Our target is an RxLR effector candidate protein from the Peronosporaceae.

Its sequence: MYLAPGVDSPIQRNVQQAKSYLEKACDANFAPACHNLAVMYKKGDNGVPKDEAKYEEYCAKTKKLVEQAGGMSSIKST

The starting minibinder: SLNLFSFSPSEIVKLAVKAIKKGMSEDDQDKVIKVIIKIAKKRDDSRAFLKALRSEAKTVLETTDSKKVKRFLKRLIRKVEKALNS

Here is the predicted structure of the unmutated complex.
């Protein structure tokens, strides 16, 4: 009778797909993908629930990858 | 704590090239290209950003000795041009 949680909704499927390829790219050490994951878990963007532990994990990986690439002195905080 | 990074087209290409040189699979390269296009398209200046990505990718393509990096950059350029023409 009442609406079941819609895991198969087009919005939630798009979020899962976007999250999946970000995870793959971050696992392959592409720092901008790790950054997008960190922001996603900090804000809960794209229907992903906030997760402070995931946020901290991806923050640390982003910083490590940027430092390994020479520190990226031109990268700015926004 | 994490600050929001604003990655330039040059920094995006540099970070991608470094990741490829660490042993990225072709499938993972496809995921990286999708992330790059998404980053560019989210911007208010997306067309200018895409053009700068193309320019940087072409510059690195002409200067790199890595066949793996050359293949990736050719694929990236094709996707950027498709995005510019859509």
């Amino acid at each position: 009778m009442y609406l079941a949680p819609g895991v198969d909704s087009p919005i939630q499927r798009n979020v899962q797909q976007a999250k999946s390829y970000l995870e793959k790219a971050c696992d392959a050490n592409f720092a901008p993908a790790c950054h997008n994951l960190a922001v996603m878990y900090k804000k809960g963007d794209n229907g992903v629930p906030k997760d402070e532990a995931k946020y901290e994990e991806y923050c640390a990986k982003t910083k490590k990858l940027v430092e390994q690439a020479g520190g990226m002195s031109s990268i700015k905080s926004t | 704590s994490l600050n929001l990074f604003s990655f330039s087209p040059s920094e995006i290409v540099k970070l991608a090239v470094k990741a490829i040189k660490k042993g990225m699979s072709e499938d993972d390269q496809d995921k990286v290209i999708k992330v790059i296009i998404k980053i560019a398209k989210k911007r208010d200046d997306s067309r200018a950003f895409l053009k700068a990505l193309r320019s940087e990718a072409k510059t690195v393509l002409e200067t790199t000795d890595s066949k793996k990096v050359k293949r990736f950059l050719k694929r990236l350029i094709r996707k950027v041009e498709k995005a510019l023409n859509s």

Every structure here was modeled, and every verdict on binding is a prediction drawn from a modeled interface, not a measurement.

We began with Leu4Ser/Lys31Ala/Val35Glu in the binder. Leu4 grazed the target's His35 and tail, Lys31 lay against its Tyr21 and Lys24, and Val35 sat among its Tyr21, Leu22, Phe30 and Ala33. Were the binder to take on all three, the predicted result would be little change in binding. Ser4 had no lasting partner, Ala31 added the target's Ala25, and Glu35 traded Tyr21 for a hydrogen bond to Asn36. Gains and losses may have canceled, and the starting design remained the current lead.

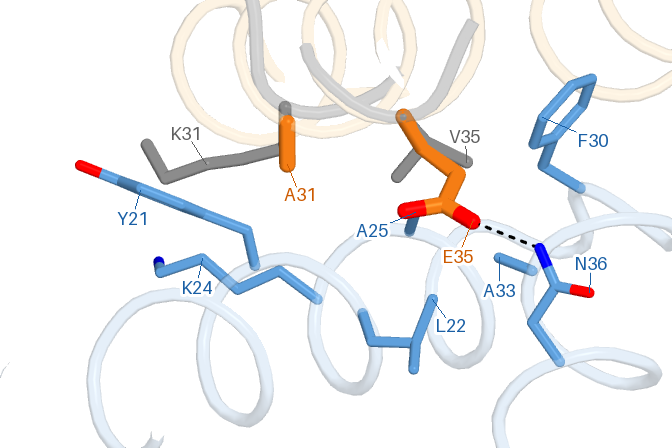
Val35Glu and Lys31Ala near the target's Tyr21, Lys24, Phe30 and Asn36, with old side chains gray, new ones orange and target residues blue. In every panel, a dashed line is a polar contact in that particular model; only those that persist from model to model count as bonds in the text.

Next came Leu15Ile/Lys31Glu. Leu15, in the binder's first helix, touched the target's Ala31, Pro32 and Met72, while Lys31 met its Tyr21 and Lys24. Once these replacements were made, the binder was predicted to grip far more loosely than the current lead. Ile15 swapped the target's Ala31 for Phe30, and Glu31 kept the same neighbors without forming a salt bridge to Lys24. Isoleucine's branch near the backbone may have fitted poorly, but either replacement could have been responsible.

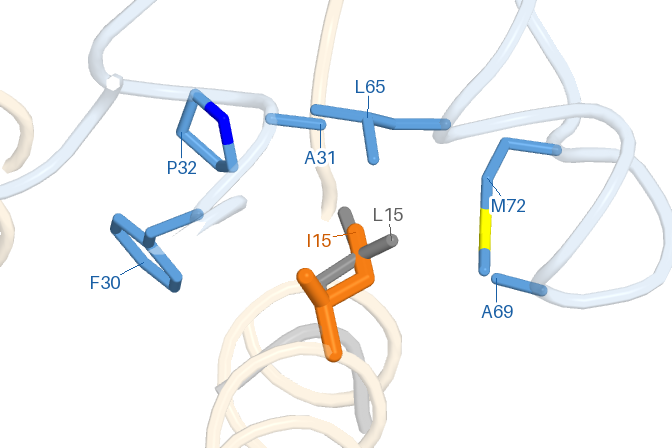
Leu15Ile beside the target's Phe30, Ala31, Pro32 and Met72.

Then we had Lys18Arg, where the binder's lysine rested on the target's Ala69. The computed annotation was affinity-neutral. Arginine kept that contact and hydrogen-bonded to the backbone of the target's Gln68, but the binder's Lys22 lost its own bond to Gln68, perhaps an even exchange.

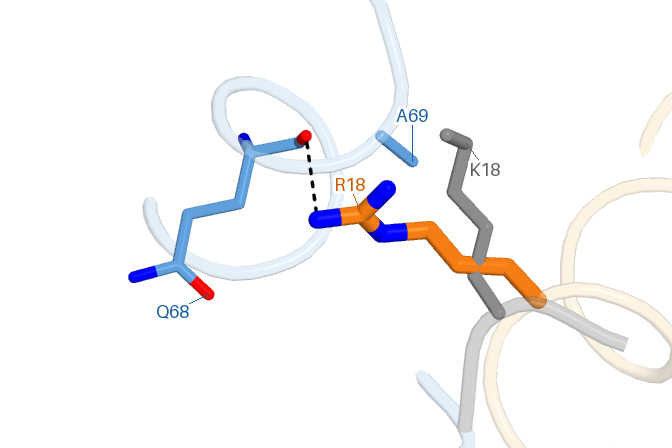
Lys18Arg with the target's Gln68 and Ala69.

Val32Ile changed a residue in the binder's second helix that nestled against the target's Ala25 and Phe30. Were the binder to adopt it, the expected result would be a large loss of binding. Ile32 held only Phe30, and the binder's Leu15, Lys18 and Lys22 all lost contacts. The space was probably so snug that one extra carbon disturbed the neighboring helix too.

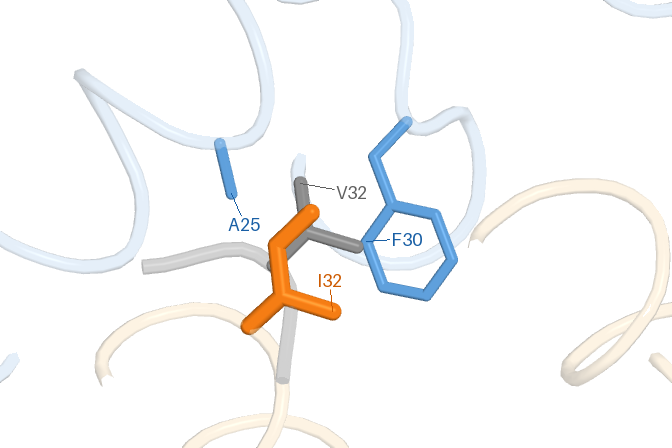
Val32Ile with the target's Ala25 and Phe30.

Now consider Leu4Tyr/Lys18Arg/Lys31Ala. The binder's Leu4 skimmed the target's His35 and tail, Lys18 touched its Ala69, and Lys31 its Tyr21 and Lys24. With these in place, the modeled grip was tighter, and this design became the current lead. Tyr4 reached the target's Val39, Arg18 bonded to the Gln68 backbone, and Ala31 kept the lysine's partners. Since Lys18Arg alone had been neutral, the larger ring at position 4 was a plausible contributor, though it was never tested alone.

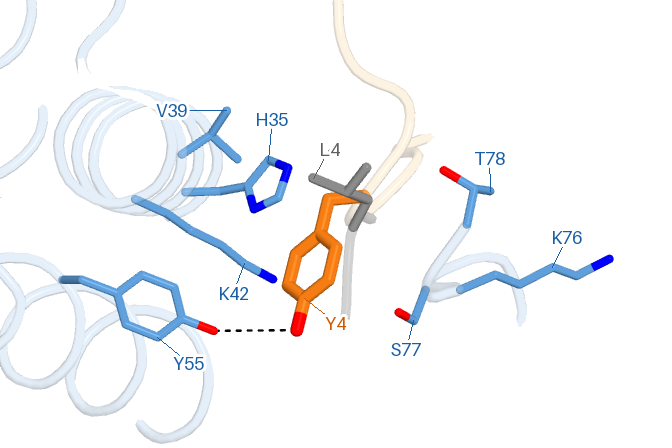
Leu4Tyr near the target's His35, Val39 and Lys42.

Arg18His replaced the arginine that touched the target's Gln68 and Ala69 and bonded to the Gln68 backbone. Its predicted annotation was affinity-neutral, so arginine stayed. Histidine touched both residues without the hydrogen bond, suggesting that this bond was worth little here.

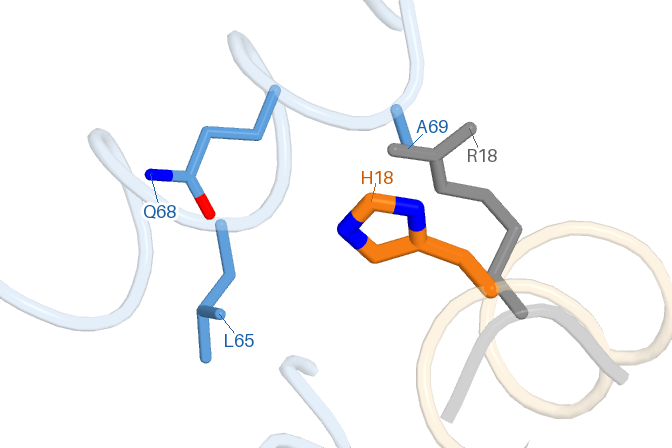
Arg18His beside the target's Gln68 and Ala69.

We turned to Phe7Met/Glu11Phe/Val35Lys. The binder's Phe7 lay against the target's Pro32, His35 and Val66; Glu11 touched its Met72 and Ser74 and bonded to the Ser73 backbone; Val35 occupied the patch around its Leu22 and Phe30. Were the binder to carry this set, predicted binding would fall sharply. The binder shifted, Met7 only brushed Pro32 and Val66, Phe11 moved to Val66 and Ala69, and Lys35 left Tyr21 and bonded to Asn36. Losing the aromatic ring at position 7 may have loosened the loop, although the three effects could not be separated.

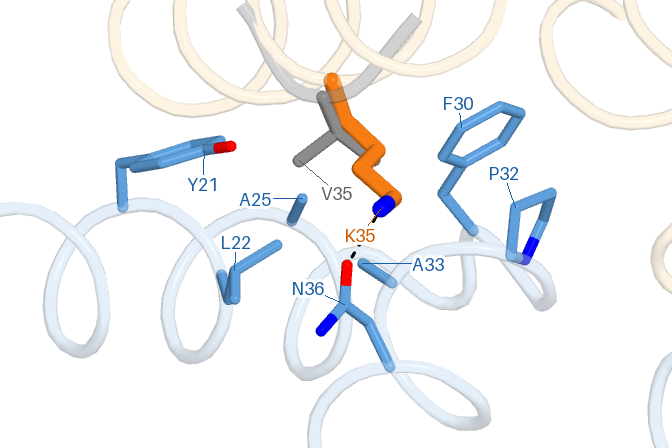
Val35Lys among the target's Tyr21, Leu22, Phe30 and Asn36.

In Glu11Thr/Ile12Asp/Ile36Tyr, the binder's Glu11 had been contacting the target from Met72 to Ser74, Ile12 grazed its Phe30, and Ile36 pressed on that same ring. Once these were made, the binder was expected to hold on much more weakly. The model could not place it reliably, so no new contacts could be read. A charge and a bulky ring beside the hydrophobic Phe30 were possible causes.

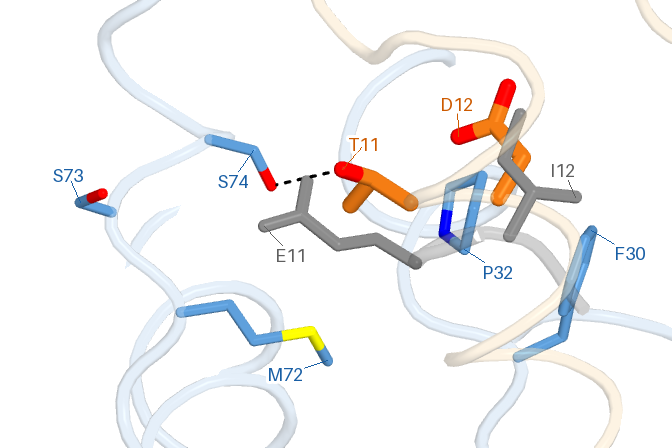
Glu11Thr and Ile12Asp near the target's Phe30, Pro32 and Met72.

Lys38Tyr altered a lysine in the binder's second helix whose partner was the target's Tyr21. The computed annotation was affinity-enhancing, making this the current lead. Tyr38 spread across the target's Ala18, Tyr21 and Leu22, and the binder's Ile39 gained Asn36. A broad ring probably covered this nonpolar helical face better than a flexible, charged chain.

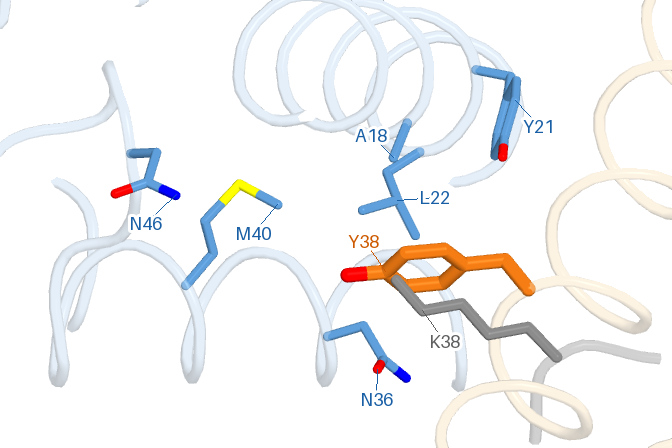
Lys38Tyr with the target's Ala18, Tyr21, Leu22 and Asn36.

Then came Ser6Asp/Glu11Gln. The binder's Ser6 had no regular partner, and Glu11 now lay against the target's Met72 and Ile75. Were the binder to take on both, the predicted result would be improved binding, so this became the current lead. Asp6 just brushed Met72, while Gln11 kept Ile75 and hydrogen-bonded to the Met72 backbone. The binder's Phe5 also gained the target's Lys63 and Val66, and Leu2 gained Lys42. A neutral amide may have suited these nonpolar neighbors better than an acid, though Asp6 could also have helped settle the loop.

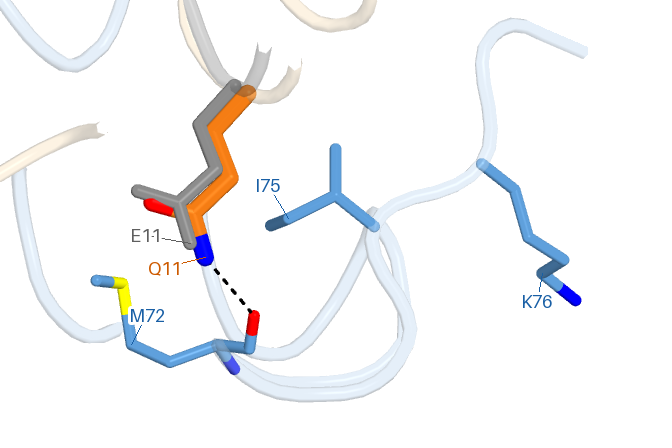
Glu11Gln beside the target's Met72, Ile75 and Lys76.

Gln11Val/Ile39Asn changed that glutamine, with its hold on the target's Met72 and Ile75, and the binder's Ile39, which touched Pro32 and Asn36. With both made, the modeled grip was looser than the current lead's. Val11 kept only Ile75, and Asn39 bonded to Asn36 but left Pro32. The binder shifted, and its Phe5 came off the target's His35 and Thr62. The new hydrogen bond apparently did not repay what was lost.

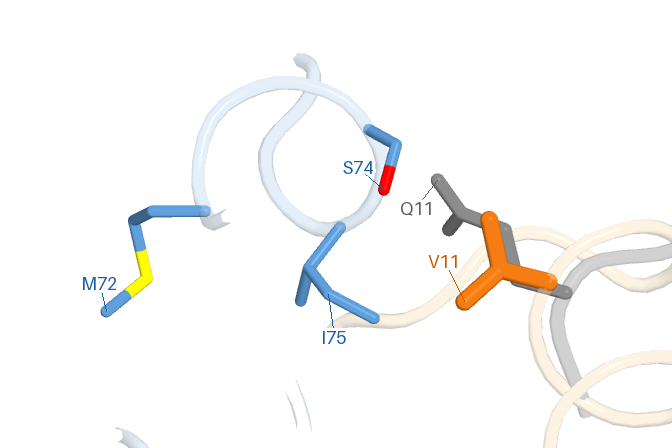
Gln11Val near the target's Met72, Ser74 and Ile75.

Next was Gln11Ile/Arg18Tyr/Ile36Trp. The binder's Gln11 bonded to the target's Met72, and Ile36 touched its Phe30. Arg18, in the current lead, bonded to the backbones of Gln68, Lys76 and Thr78 and touched Ala69 and Ser77. The predicted annotation was affinity-reducing. Ile11 scarcely reached Met72, and Tyr18 merely rested on Gln68 and Ala69. Trp36 spread over the target's Leu22, Phe30, Pro32 and Ala33, but the binder moved and its opening loop lost contacts with His35. Added bulk seemingly could not make up for the lost bonds and displacement.

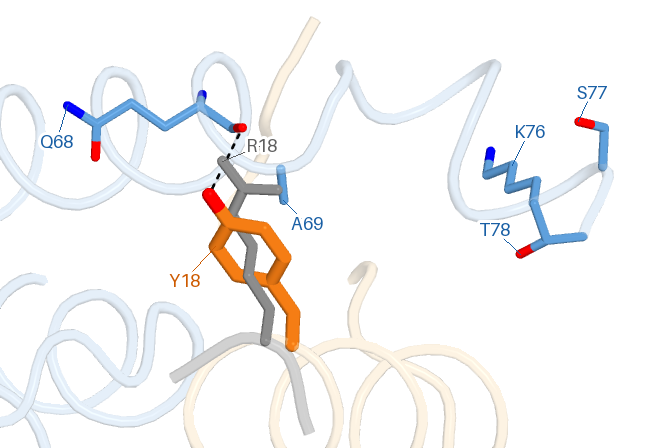
Arg18Tyr with the target's Gln68, Ala69 and Lys76 to Thr78.

Phe5Asn/Arg18Gln/Ile37Phe involved the binder's Phe5, set among the target's His35, Thr62, Lys63, Val66 and Met72; Arg18, linking its Gln68 and tail; and Ile37, which had no lasting partner. Were the binder to adopt them, we would predict weaker binding. Neither Asn5 nor Phe37 engaged the target steadily, Gln18 kept only Ala69, and the binder shifted. Removing the well-surrounded Phe5 ring probably mattered, though the arginine's bonds went too.

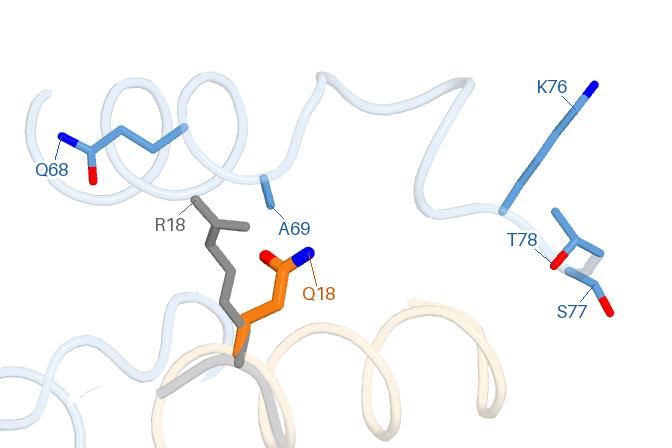
Arg18Gln near the target's Gln68, Ala69 and Lys76 to Thr78.

In Met24Leu/Lys79Glu, Met24, between the binder's first two helices, touched the target's Ala28, while Lys79 in its fourth helix made no steady contact. Once these were made, the predicted grip was about as tight as before, and the current lead stood. Leu24 kept Ala28 and Glu79 stayed uninvolved, so leucine seemed an adequate hydrophobic substitute.

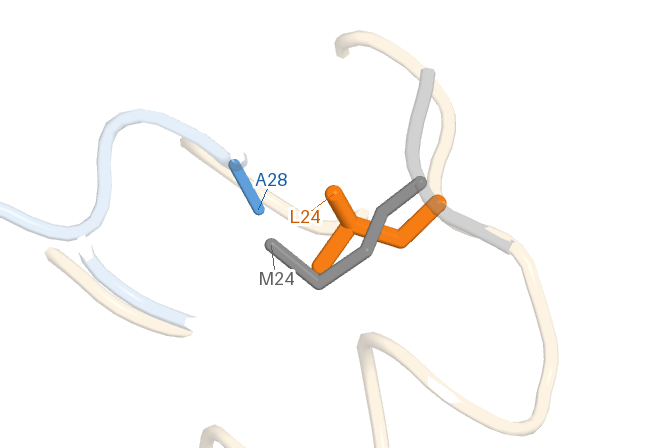
Met24Leu beside the target's Ala28.

Ile39Ala shortened the binder's side chain lying against the target's Pro32 and Asn36. The computed annotation was affinity-reducing. Alanine hardly reached Asn36, the binder shifted, and its Phe5 left the target's His35 and Thr62, just as in the design carrying Asn39. Isoleucine's nonpolar bulk therefore seemed to help seat the whole binder.

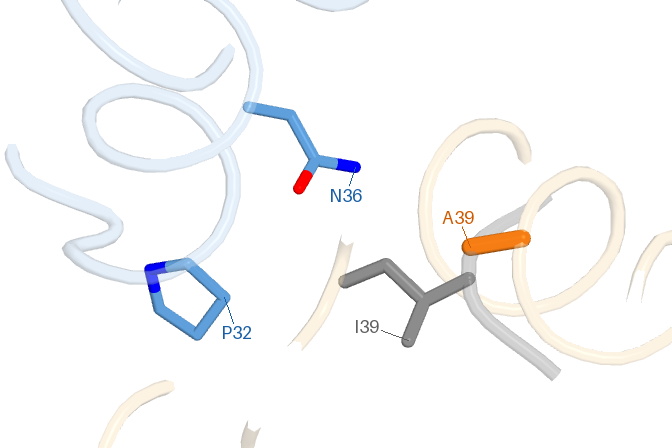
Ile39Ala with the target's Pro32 and Asn36.

Asp27Glu lengthened an acid in the binder's second helix that only grazed the target's Lys24. Were the binder to take it on, predicted binding would hardly change, so Asp27 stayed. Glu27 formed a salt bridge with Lys24, but the binder's Asp28 lost its own. One bridge had apparently just replaced another.

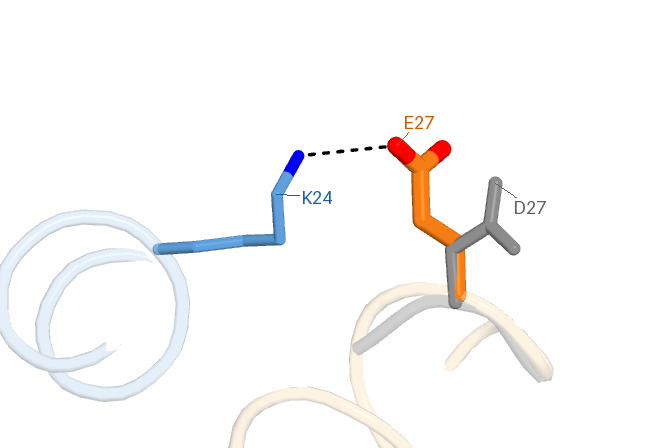
Asp27Glu beside the target's Lys24.

With Ser1Asp/Arg18Val, the binder's Ser1 had been brushing the target's Tyr55, and Arg18 bonding to its Gln68, Lys76 and Thr78. Once both were made, the binder was expected to grip more loosely. Asp1 found no partner, Val18 kept only Ala69, and the binder's Val17 lost the target's Ser77. Valine could not bond to the tail, a plausible cost, but histidine had been tolerated here in an earlier lead, and Asp1 may have contributed.

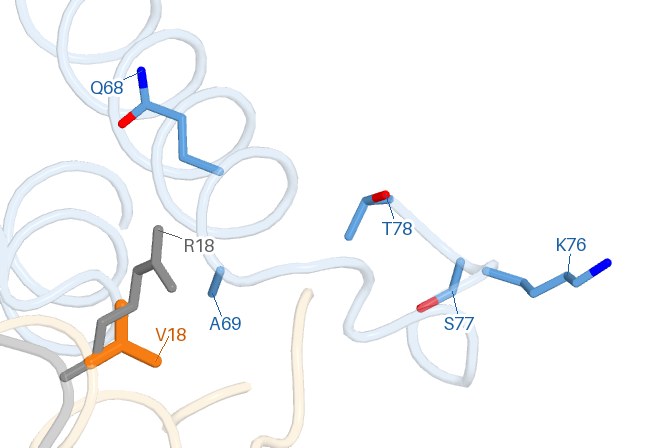
Arg18Val with the target's Gln68, Ala69 and Lys76 to Thr78.

Leu2Tyr/Lys34Pro changed the binder's Leu2, which touched the target's Lys42, Lys43 and Tyr55 and bonded through its backbone to His35, and Lys34, which lay on Tyr21. The predicted annotation was affinity-neutral. Tyr2 kept only the lysines, Pro34 still met Tyr21, and the binder's Phe7 gained the target's Ala31 and Thr62. Proline usually strains a helix, and the contacts did not explain its tolerance here.

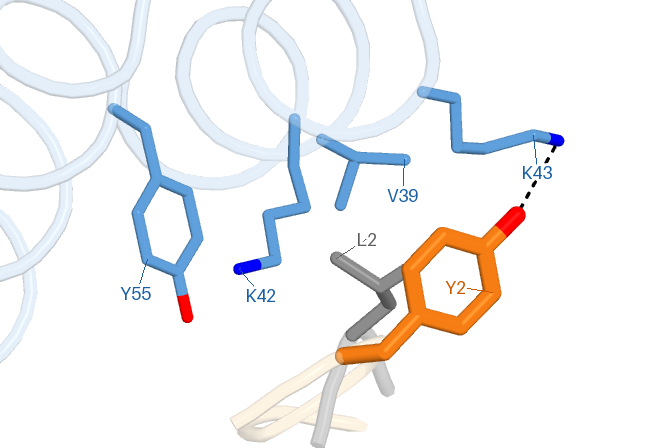
Leu2Tyr near the target's Val39, Lys42, Lys43 and Tyr55.

The best design overall was thus the one carrying Leu4Tyr/Ser6Asp/Glu11Gln/Lys18Arg/Lys31Ala/Lys38Tyr. It was predicted to bind far better than the start, with a confidently modeled interface.

Its sequence: SLNYFDFSPSQIVKLAVRAIKKGMSEDDQDAVIKVIIYIAKKRDDSRAFLKALRSEAKTVLETTDSKKVKRFLKRLIRKVEKALNS

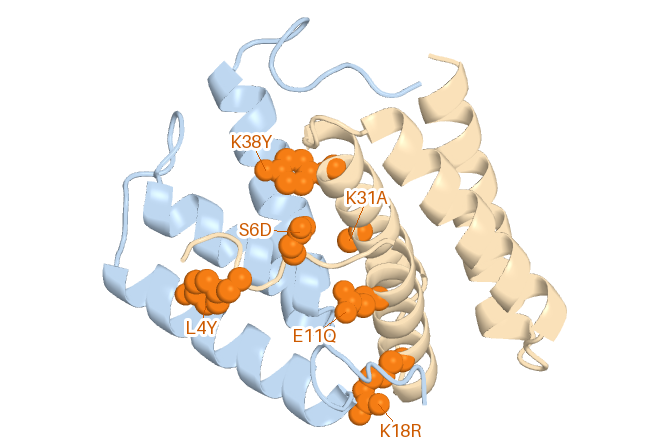
The whole final complex, with the target pale blue, the binder pale orange and side chains differing from the start as orange spheres.

So what did this target want? The predictions favored a close hydrophobic fit around its Phe30 and Pro32, supplied by the binder's Leu15, Ala16, Val32, Val35, Ile36 and Ile39. The single replacements spoke most clearly: a small valine at binder position 32, a substantial nonpolar side chain at 39, and a tyrosine at 38 over the target's Ala18 and Leu22.

With less certainty, because those replacements came in groups, they favored the binder's aromatic Phe5 and Phe7 against the target's His35 and Val66, a neutral hydrogen-bonding Gln11 beside Met72, and a long Arg18 reaching the tail's backbone. Binder positions 2, 24, 27 and 34 accepted the alternatives tried.

The predictions argued against enlarging position 32 or shrinking 39 and, more tentatively, against removing the loop's phenylalanines or crowding the target's Phe30 with charge or bulk. Nor did they reward a new hydrogen bond or salt bridge that simply displaced an existing one.